Side-chain changes in a nanobody modelled against a bacterial DUF86 protein

The target is a bacterial protein containing a DUF86 domain. Its site is almost entirely helical, with nonpolar and aromatic side chains lying among polar and charged ones. Every structure here is computed, and every statement about binding is a prediction from the modelled interface, not a measurement.

Target sequence: MSESRIKIEKILQSIEDIEYILDTFNMKLTQAIEDKVVKPAIRMHLVKIAEQFAKLKEENAFKILENFSDQDLRGISAVRNYIAHDYDSVDDHIIEDTIRDDLPRIKHRAEELLKQQF

Starting nanobody sequence: QVQLQESGGGLVQAGGSLRLSCAASGRTLSTYSMGWFRKAPGKEREFVAAINSSDGTTYYADSVKGRFAFSRDNAKNTVYLQMNSLKPEDTAVYYCVALFLPEDLDDLENFVIYWGQGTQVTVSS

The predicted pose of the binder on its target:
Amino acid sequence: MSESRIKIEKILQSIEDIEYILDTFNMKLTQAIEDKVVKPAIRMHLVKIAEQFAKLKEENAFKILENFSDQDLRGISAVRNYIAHDYDSVDDHIIEDTIRDDLPRIKHRAEELLKQQF
Amino acid sequence: QVQLQESGGGLVQAGGSLRLSCAASGRTLSTYSMGWFRKAPGKEREFVAAINSSDGTTYYADSVKGRFAFSRDNAKNTVYLQMNSLKPEDTAVYYCVALFLPEDLDDLENFVIYWGQGTQVTVSS
């Protein structure tokens, strides 16, 4: 119903798609960031997450955005910028850190937001 | 988990020196280039210095060149900003950052992936 709700749902879906990819290919993150098939797929989902947050900012959806830490919002945007400038990185530990450490926080906040504000 | 902890801020007289430290977690110094940004009252956050993770090349904002020196100690997983010949206009909250350094060095704030909590530096006249 809400355009903001749809963007939060897309963020959550992209996080869940990353989890599905790792489970389906039975890969650990250390393998996935180097795999010719999985690495581009994971990177694309990170870009999609960052783009939804950018759209929320363009819409001045600050009431929605304040549910996420400033660190996480700035970080996911910077990761998108990194991906746009270094799409052939050999050692993709930046992506590993994002998925292992940052996405779980973002996922939790998105789930809580969908329960409580929508 | 990337964690950045600044220390070494404080009050100093103009012309004085301070050394800021930033302790980083895990493999942070090998994965990320490191940098410092500062935020002064009434001003935009601005780039101060960066050190490239791979070759150790340092970069400085024009306003601090020749006065500030950025270094790292990989054994201690720590980076340092030596600030000499301090001026009142250097008064700011200084943030340690982990970032990706693009080749053109423009818009560096948009490549900061992790921010420290900041340490206050106050330079009195």

Residues are numbered sequentially along each chain, not by an antibody convention. Each round alters the best design so far, initially the starting nanobody, and is compared with it. All changes are in the binder.

Round 1 combines p.Thr31Gln in CDR1 with p.Phe111Gln in CDR3. Thr31 rests against the target's His93 and Ile94, and Phe111 against its Asn81 and His85. Where these changes are made, predicted affinity falls sharply. No reliable placement on the target emerges. Flexible, polar glutamine may be a poor substitute at either contact, but the two effects cannot be separated.

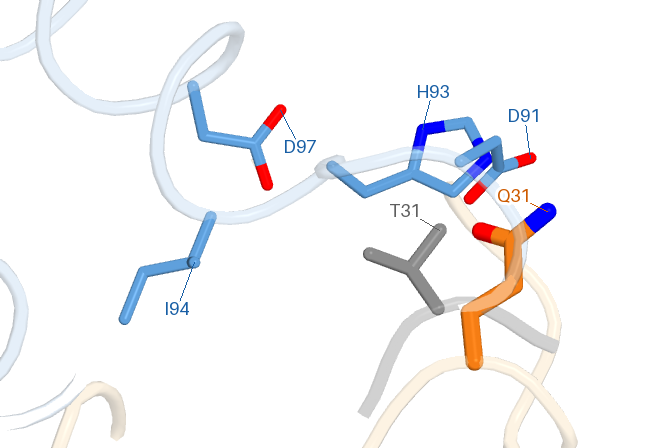
The p.Thr31Gln change, with the old side chain gray, the new one orange and target residues Asp91, His93, Ile94 and Asp97 blue. Dashes in these pictures mark polar contacts in a single prediction; a bond that most other predictions lack is treated as absent in the text.

Round 2 makes p.Pro102Leu and p.Ile113Val in CDR3. Pro102 has no consistent contact, while Ile113 sits on the target's Ala78, Val79 and Ile94. In this binder, the pair greatly reduces predicted binding. The complex is too uncertain to assign contacts. Valine may cover less of the nonpolar patch, or replacing proline with bulky leucine may disturb the loop.

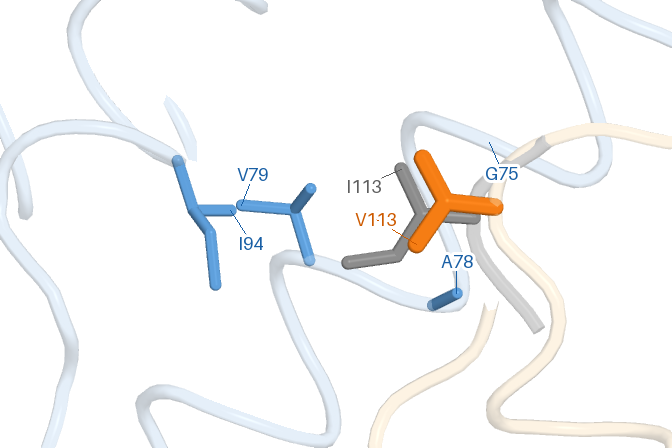
The p.Ile113Val change beside target residues Gly75, Ala78, Val79 and Ile94.

Round 3 makes p.Asn110Leu in CDR3, where the asparagine has a backbone hydrogen bond with the target's Asn81. With this change, the binder is predicted to rank far below the best design so far. Its position on the target becomes uncertain. Leucine retains the same backbone groups, so the contacts do not explain the loss; asparagine may help shape the loop.

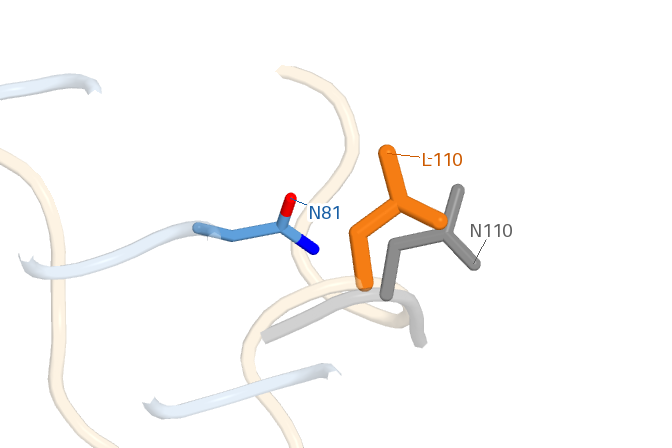
The p.Asn110Leu change beside target residue Asn81.

Round 4 makes p.Arg27Gly in CDR1. Arg27 lies against the target's His93 and forms salt bridges with Glu96 and Asp97, despite the like charge of the target's Arg100 nearby. The variant's modelled binding is much weaker than that of the best design so far. No dependable binding arrangement is found. Glycine gives up both charge and packing, which probably outweighs any relief from repulsion.

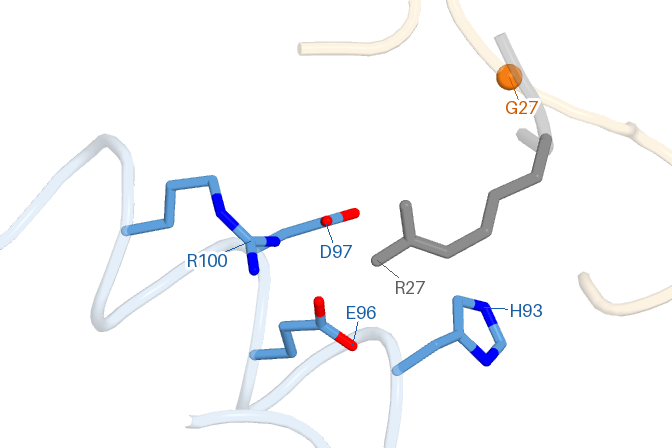
The p.Arg27Gly change beside target residues His93, Glu96, Asp97 and Arg100.

Round 5 makes p.Tyr114Ile in CDR3. Tyr114 touches the target's Asp102 and hydrogen-bonds to it. With isoleucine, the binder is predicted to bind far less tightly. The model cannot place it with confidence. A branched hydrocarbon offers neither a flat ring nor a hydrogen-bond donor, so it plausibly makes a poor neighbour for a carboxylate.

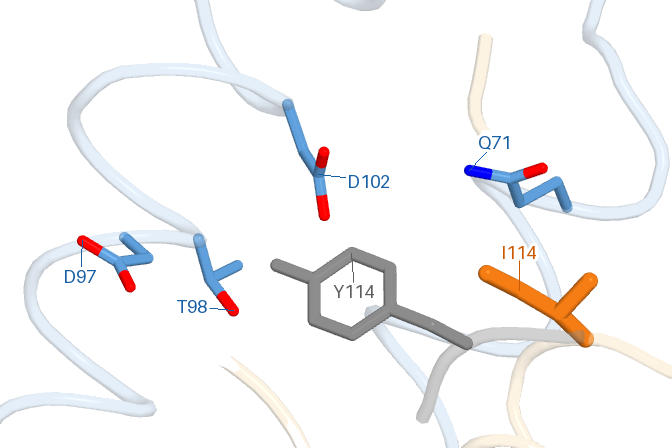
The p.Tyr114Ile change beside target residues Gln71, Asp97, Thr98 and Asp102.

Round 6 makes p.Phe100His in CDR3, where the phenyl ring leans on the target's Tyr82 and His85. The computed effect on binding is unfavorable, though less severely than in the preceding rounds. His100 keeps Tyr82, trades the His85 contact for packing and a hydrogen bond with the target's Asp86, and the binder's Phe111 now reaches Tyr82. The new bond apparently does not compensate for a smaller, more polar ring.

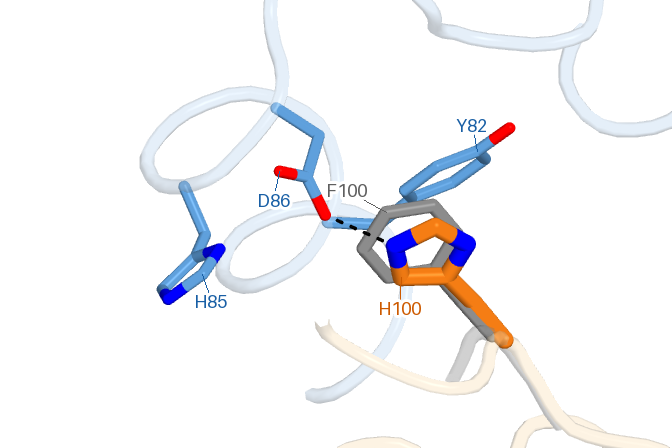
The p.Phe100His change beside target residues Tyr82, His85 and Asp86.

Round 7 makes p.Ile113Phe, replacing the CDR3 side chain that covers the target's Ala78, Val79 and Ile94. Where this change is made, predicted affinity climbs, and the variant becomes the best design so far. Phe113 keeps those contacts, extends to the target's Tyr82 and gains a backbone hydrogen bond with Gln71. The larger ring probably fills the nonpolar patch more completely and may seat the neighbouring backbone better.

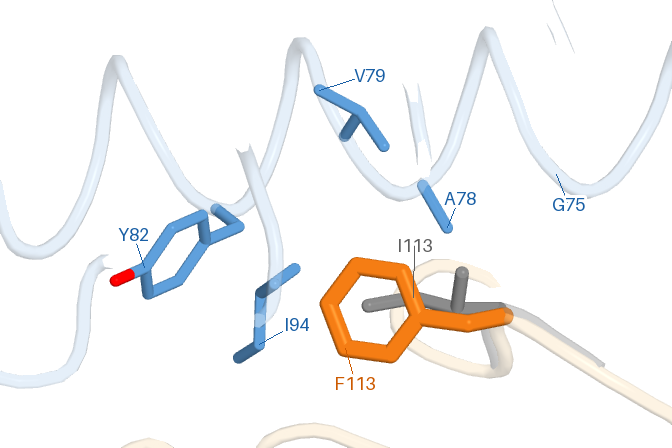
The p.Ile113Phe change beside target residues Gly75, Ala78, Val79, Tyr82 and Ile94.

Round 8 makes p.Phe100Tyr, adding a hydroxyl to the ring that meets the target's Tyr82 and His85. In this binder, the change leaves predicted binding about the same, and Phe100 is retained. Tyr100 preserves both contacts and also touches and hydrogen-bonds to the target's Asp86. Set beside histidine, this suggests that the six-membered ring matters more than a bond to Asp86, which may merely replace bonds to water.

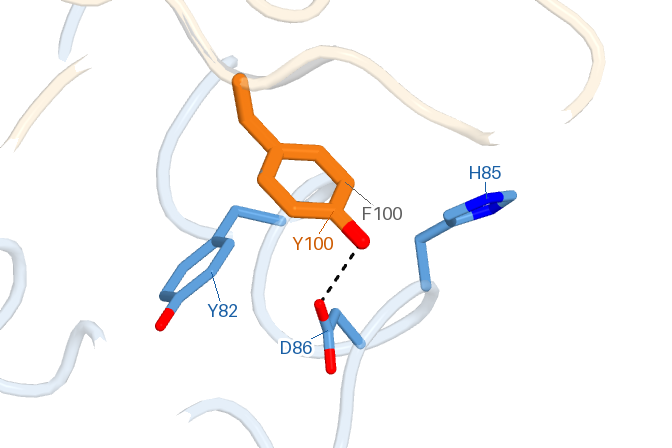
The p.Phe100Tyr change beside target residues Tyr82, His85 and Asp86.

Round 9 combines p.Phe100Gly with p.Phe113Leu. Both rings contact the target's Tyr82, with Phe100 also on His85 and Phe113 on Ala78, Val79 and Ile94. With these changes, the binder is expected to rank far below the best design so far. Gly100 only grazes Tyr82 and Ile94, while Leu113 keeps the aliphatic contacts but loses Tyr82 and the backbone bond to Gln71. The binder's Glu103 also approaches the like-charged target Asp86. Lost aromatic packing is a likely cause, although neither change is isolated.

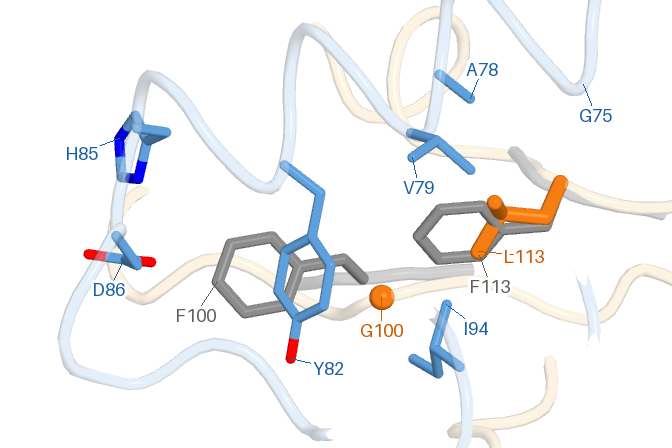
The p.Phe113Leu and p.Phe100Gly changes among target residues including Ala78, Val79, Tyr82, His85 and Ile94.

Round 10 makes p.Tyr114Arg, replacing the hydrogen-bonding partner of the target's Asp102. This variant's computed binding is much weaker than that of the best design so far. Arg114 forms a salt bridge with Asp102, but lies near the target's Arg105, and the binder shifts. Its Phe100 leaves His85 for Ala78 and Ile94, and its Phe113 loses Ala78 and the bond to Gln71. Repulsion and displaced packing seem to cost more than the salt bridge supplies.

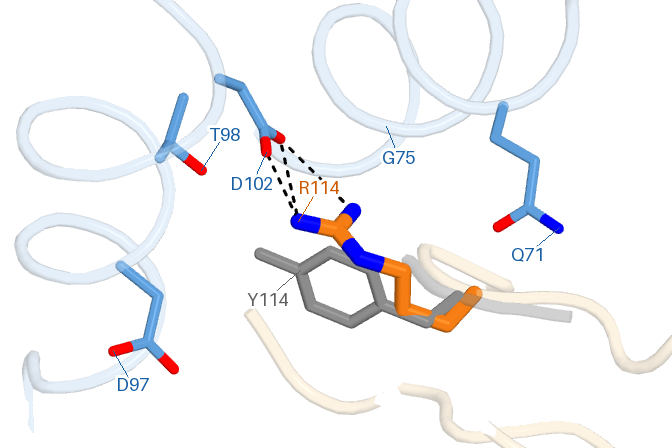
The p.Tyr114Arg change beside target residues Gln71, Gly75, Asp97, Thr98 and Asp102.

Round 11 combines p.Arg27Thr with p.Phe100Asn. Arg27 engages the target's His93, Glu96 and Asp97, and Phe100 its Tyr82 and His85. With both replaced, the modelled binder appears to bind far less tightly. No trustworthy complex results. These short, neutral side chains remove a positive charge and an aromatic ring, and either loss could be responsible.

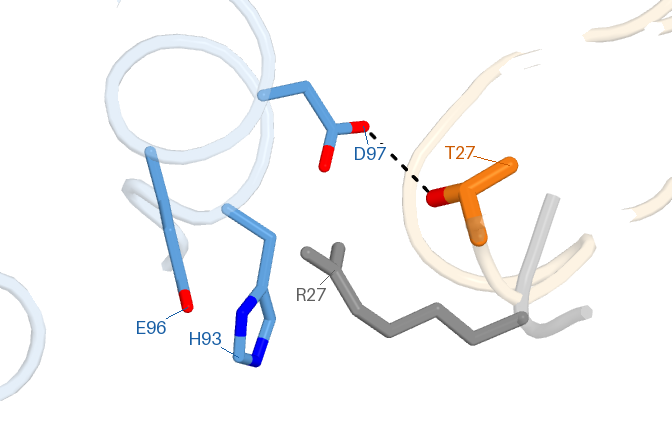
The p.Arg27Thr change beside target residues His93, Glu96 and Asp97.

Round 12 makes p.Arg27Asn alone, at the position that pairs with the target's Glu96 and Asp97. The predicted effect on binding is strongly unfavorable. Asn27 holds no lasting contact, and the binder's Phe113 loses its backbone bond to the target's Gln71. Together with the glycine result, this suggests that polarity is insufficient and that arginine's reach and charge help anchor the binder.

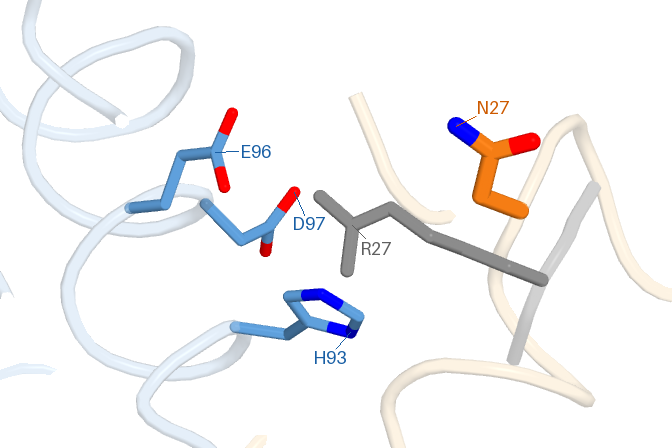
The p.Arg27Asn change beside target residues His93, Glu96 and Asp97.

Round 13 makes p.Phe100Met, exchanging the ring against the target's Tyr82 and His85 for a flexible chain. Where this change is made, predicted affinity drops steeply. The binder's placement is unresolved. Methionine is hydrophobic and fairly large, yet fares worse than histidine did, so a flat, rigid ring seems to matter beyond hydrophobicity.

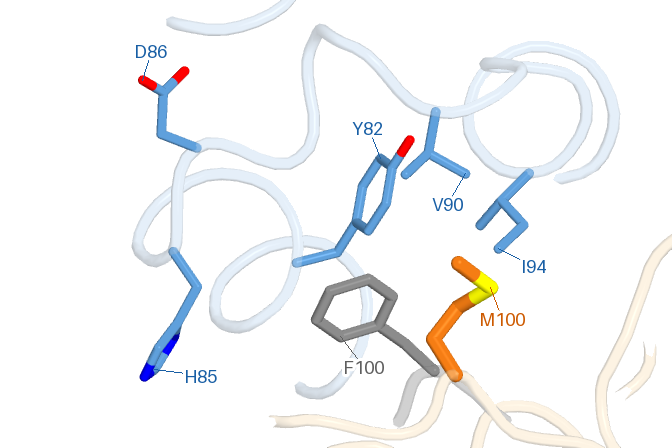
The p.Phe100Met change beside target residues Tyr82, His85, Asp86, Val90 and Ile94.

Round 14 makes p.Val112Thr and p.Tyr114Ser in CDR3. Val112 only brushes the target's Arg74 and Ala78, while Tyr114 bonds to its Asp102. In this binder, the pair greatly reduces expected binding. New contacts cannot be read with confidence. Serine's hydroxyl may fall short of Asp102, consistent with the other losses at position 114, but threonine may also contribute.

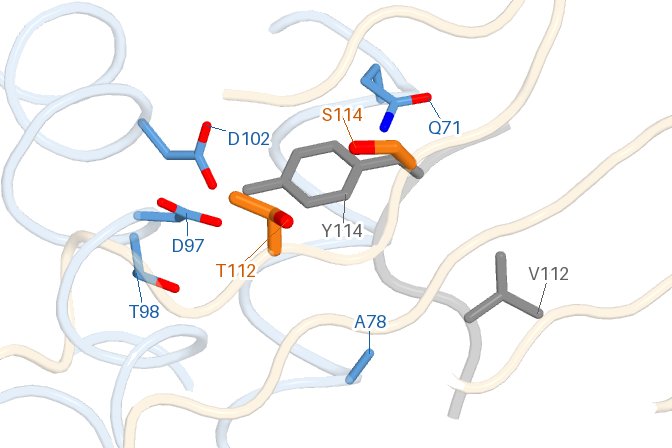
The p.Tyr114Ser and p.Val112Thr changes laid onto the earlier design's pose, with target residues Gln71, Ala78, Asp97, Thr98 and Asp102.

Round 15 combines p.Phe100Val with p.Pro102Ile. Phe100 meets the target's Tyr82 and His85, and in the best design so far Pro102 also rests on His85. With these changes, the binder is predicted to rank far lower. It finds no well-supported orientation. Losing the ring could suffice, as methionine suggests, so the effect of isoleucine remains unknown.

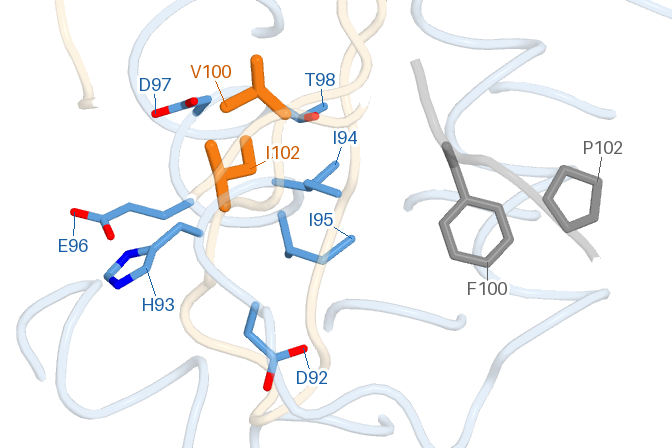
The p.Phe100Val and p.Pro102Ile changes laid onto the earlier design's pose, with target residues Asp92 through Thr98.

Round 16 combines p.Pro102Ala with p.Phe111Tyr. Pro102 contacts the target's His85, and Phe111 its Asn81, Tyr82 and His85. This variant's predicted binding is stronger than that of the best design so far, and both changes are kept. Tyr111 retains the ring's contacts, while Ala102 only skims His85. The binder's Glu103 gains a hydrogen bond to His85, and its framework Trp115 settles against the target's Arg74. A small adjustment of the loop may explain the gain, but neither change can be credited alone.

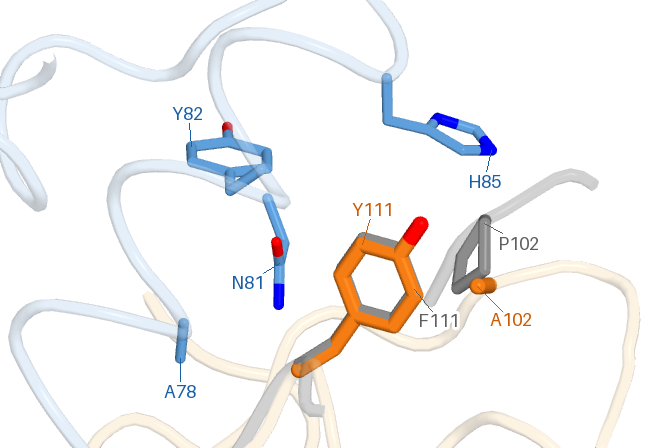
The p.Phe111Tyr and p.Pro102Ala changes beside target residues Ala78, Asn81, Tyr82 and His85.

The best design overall carries p.Pro102Ala, p.Phe111Tyr and p.Ile113Phe. It is predicted to bind far better than the starting nanobody, with a confidently modelled interface.

Final nanobody sequence: QVQLQESGGGLVQAGGSLRLSCAASGRTLSTYSMGWFRKAPGKEREFVAAINSSDGTTYYADSVKGRFAFSRDNAKNTVYLQMNSLKPEDTAVYYCVALFLAEDLDDLENYVFYWGQGTQVTVSS

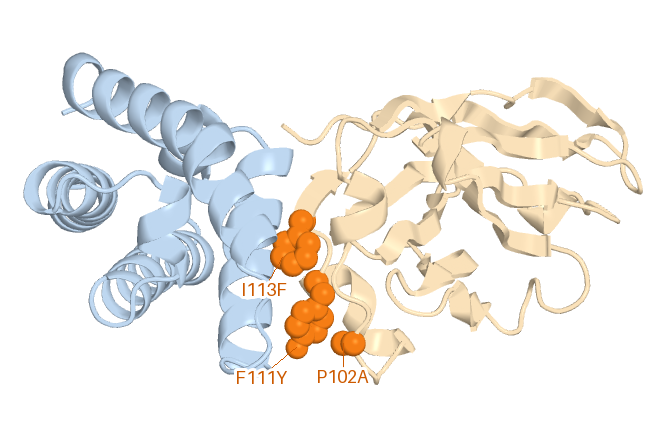
The final complex, with the target pale blue, the binder pale orange and side chains that differ from the start as orange spheres.

For this target, the predictions favor an aromatic CDR3 surface gathered around the target's Tyr82. They favor phenylalanine at binder position 113, over the target's Ala78, Val79 and Ile94, and phenylalanine or tyrosine at 100, against Tyr82 and His85. Tyrosine at 111 with alanine at 102 is supported only as a pair.

Around this core, the predictions favor keeping the binder's Arg27 opposite Glu96 and Asp97, its Tyr114 on Asp102 and its Asn110 beside Asn81. The final model also places the binder's Thr31 and Tyr32 on the target's Ile94, and pairs its Glu109 with Arg74, though none of these is tested alone. The changes to avoid, on these predictions, are short neutral side chains at 27, nonaromatic ones at 100 or 114, leucine at 110, and new hydrogen bonds or salt bridges obtained at the expense of aromatic packing.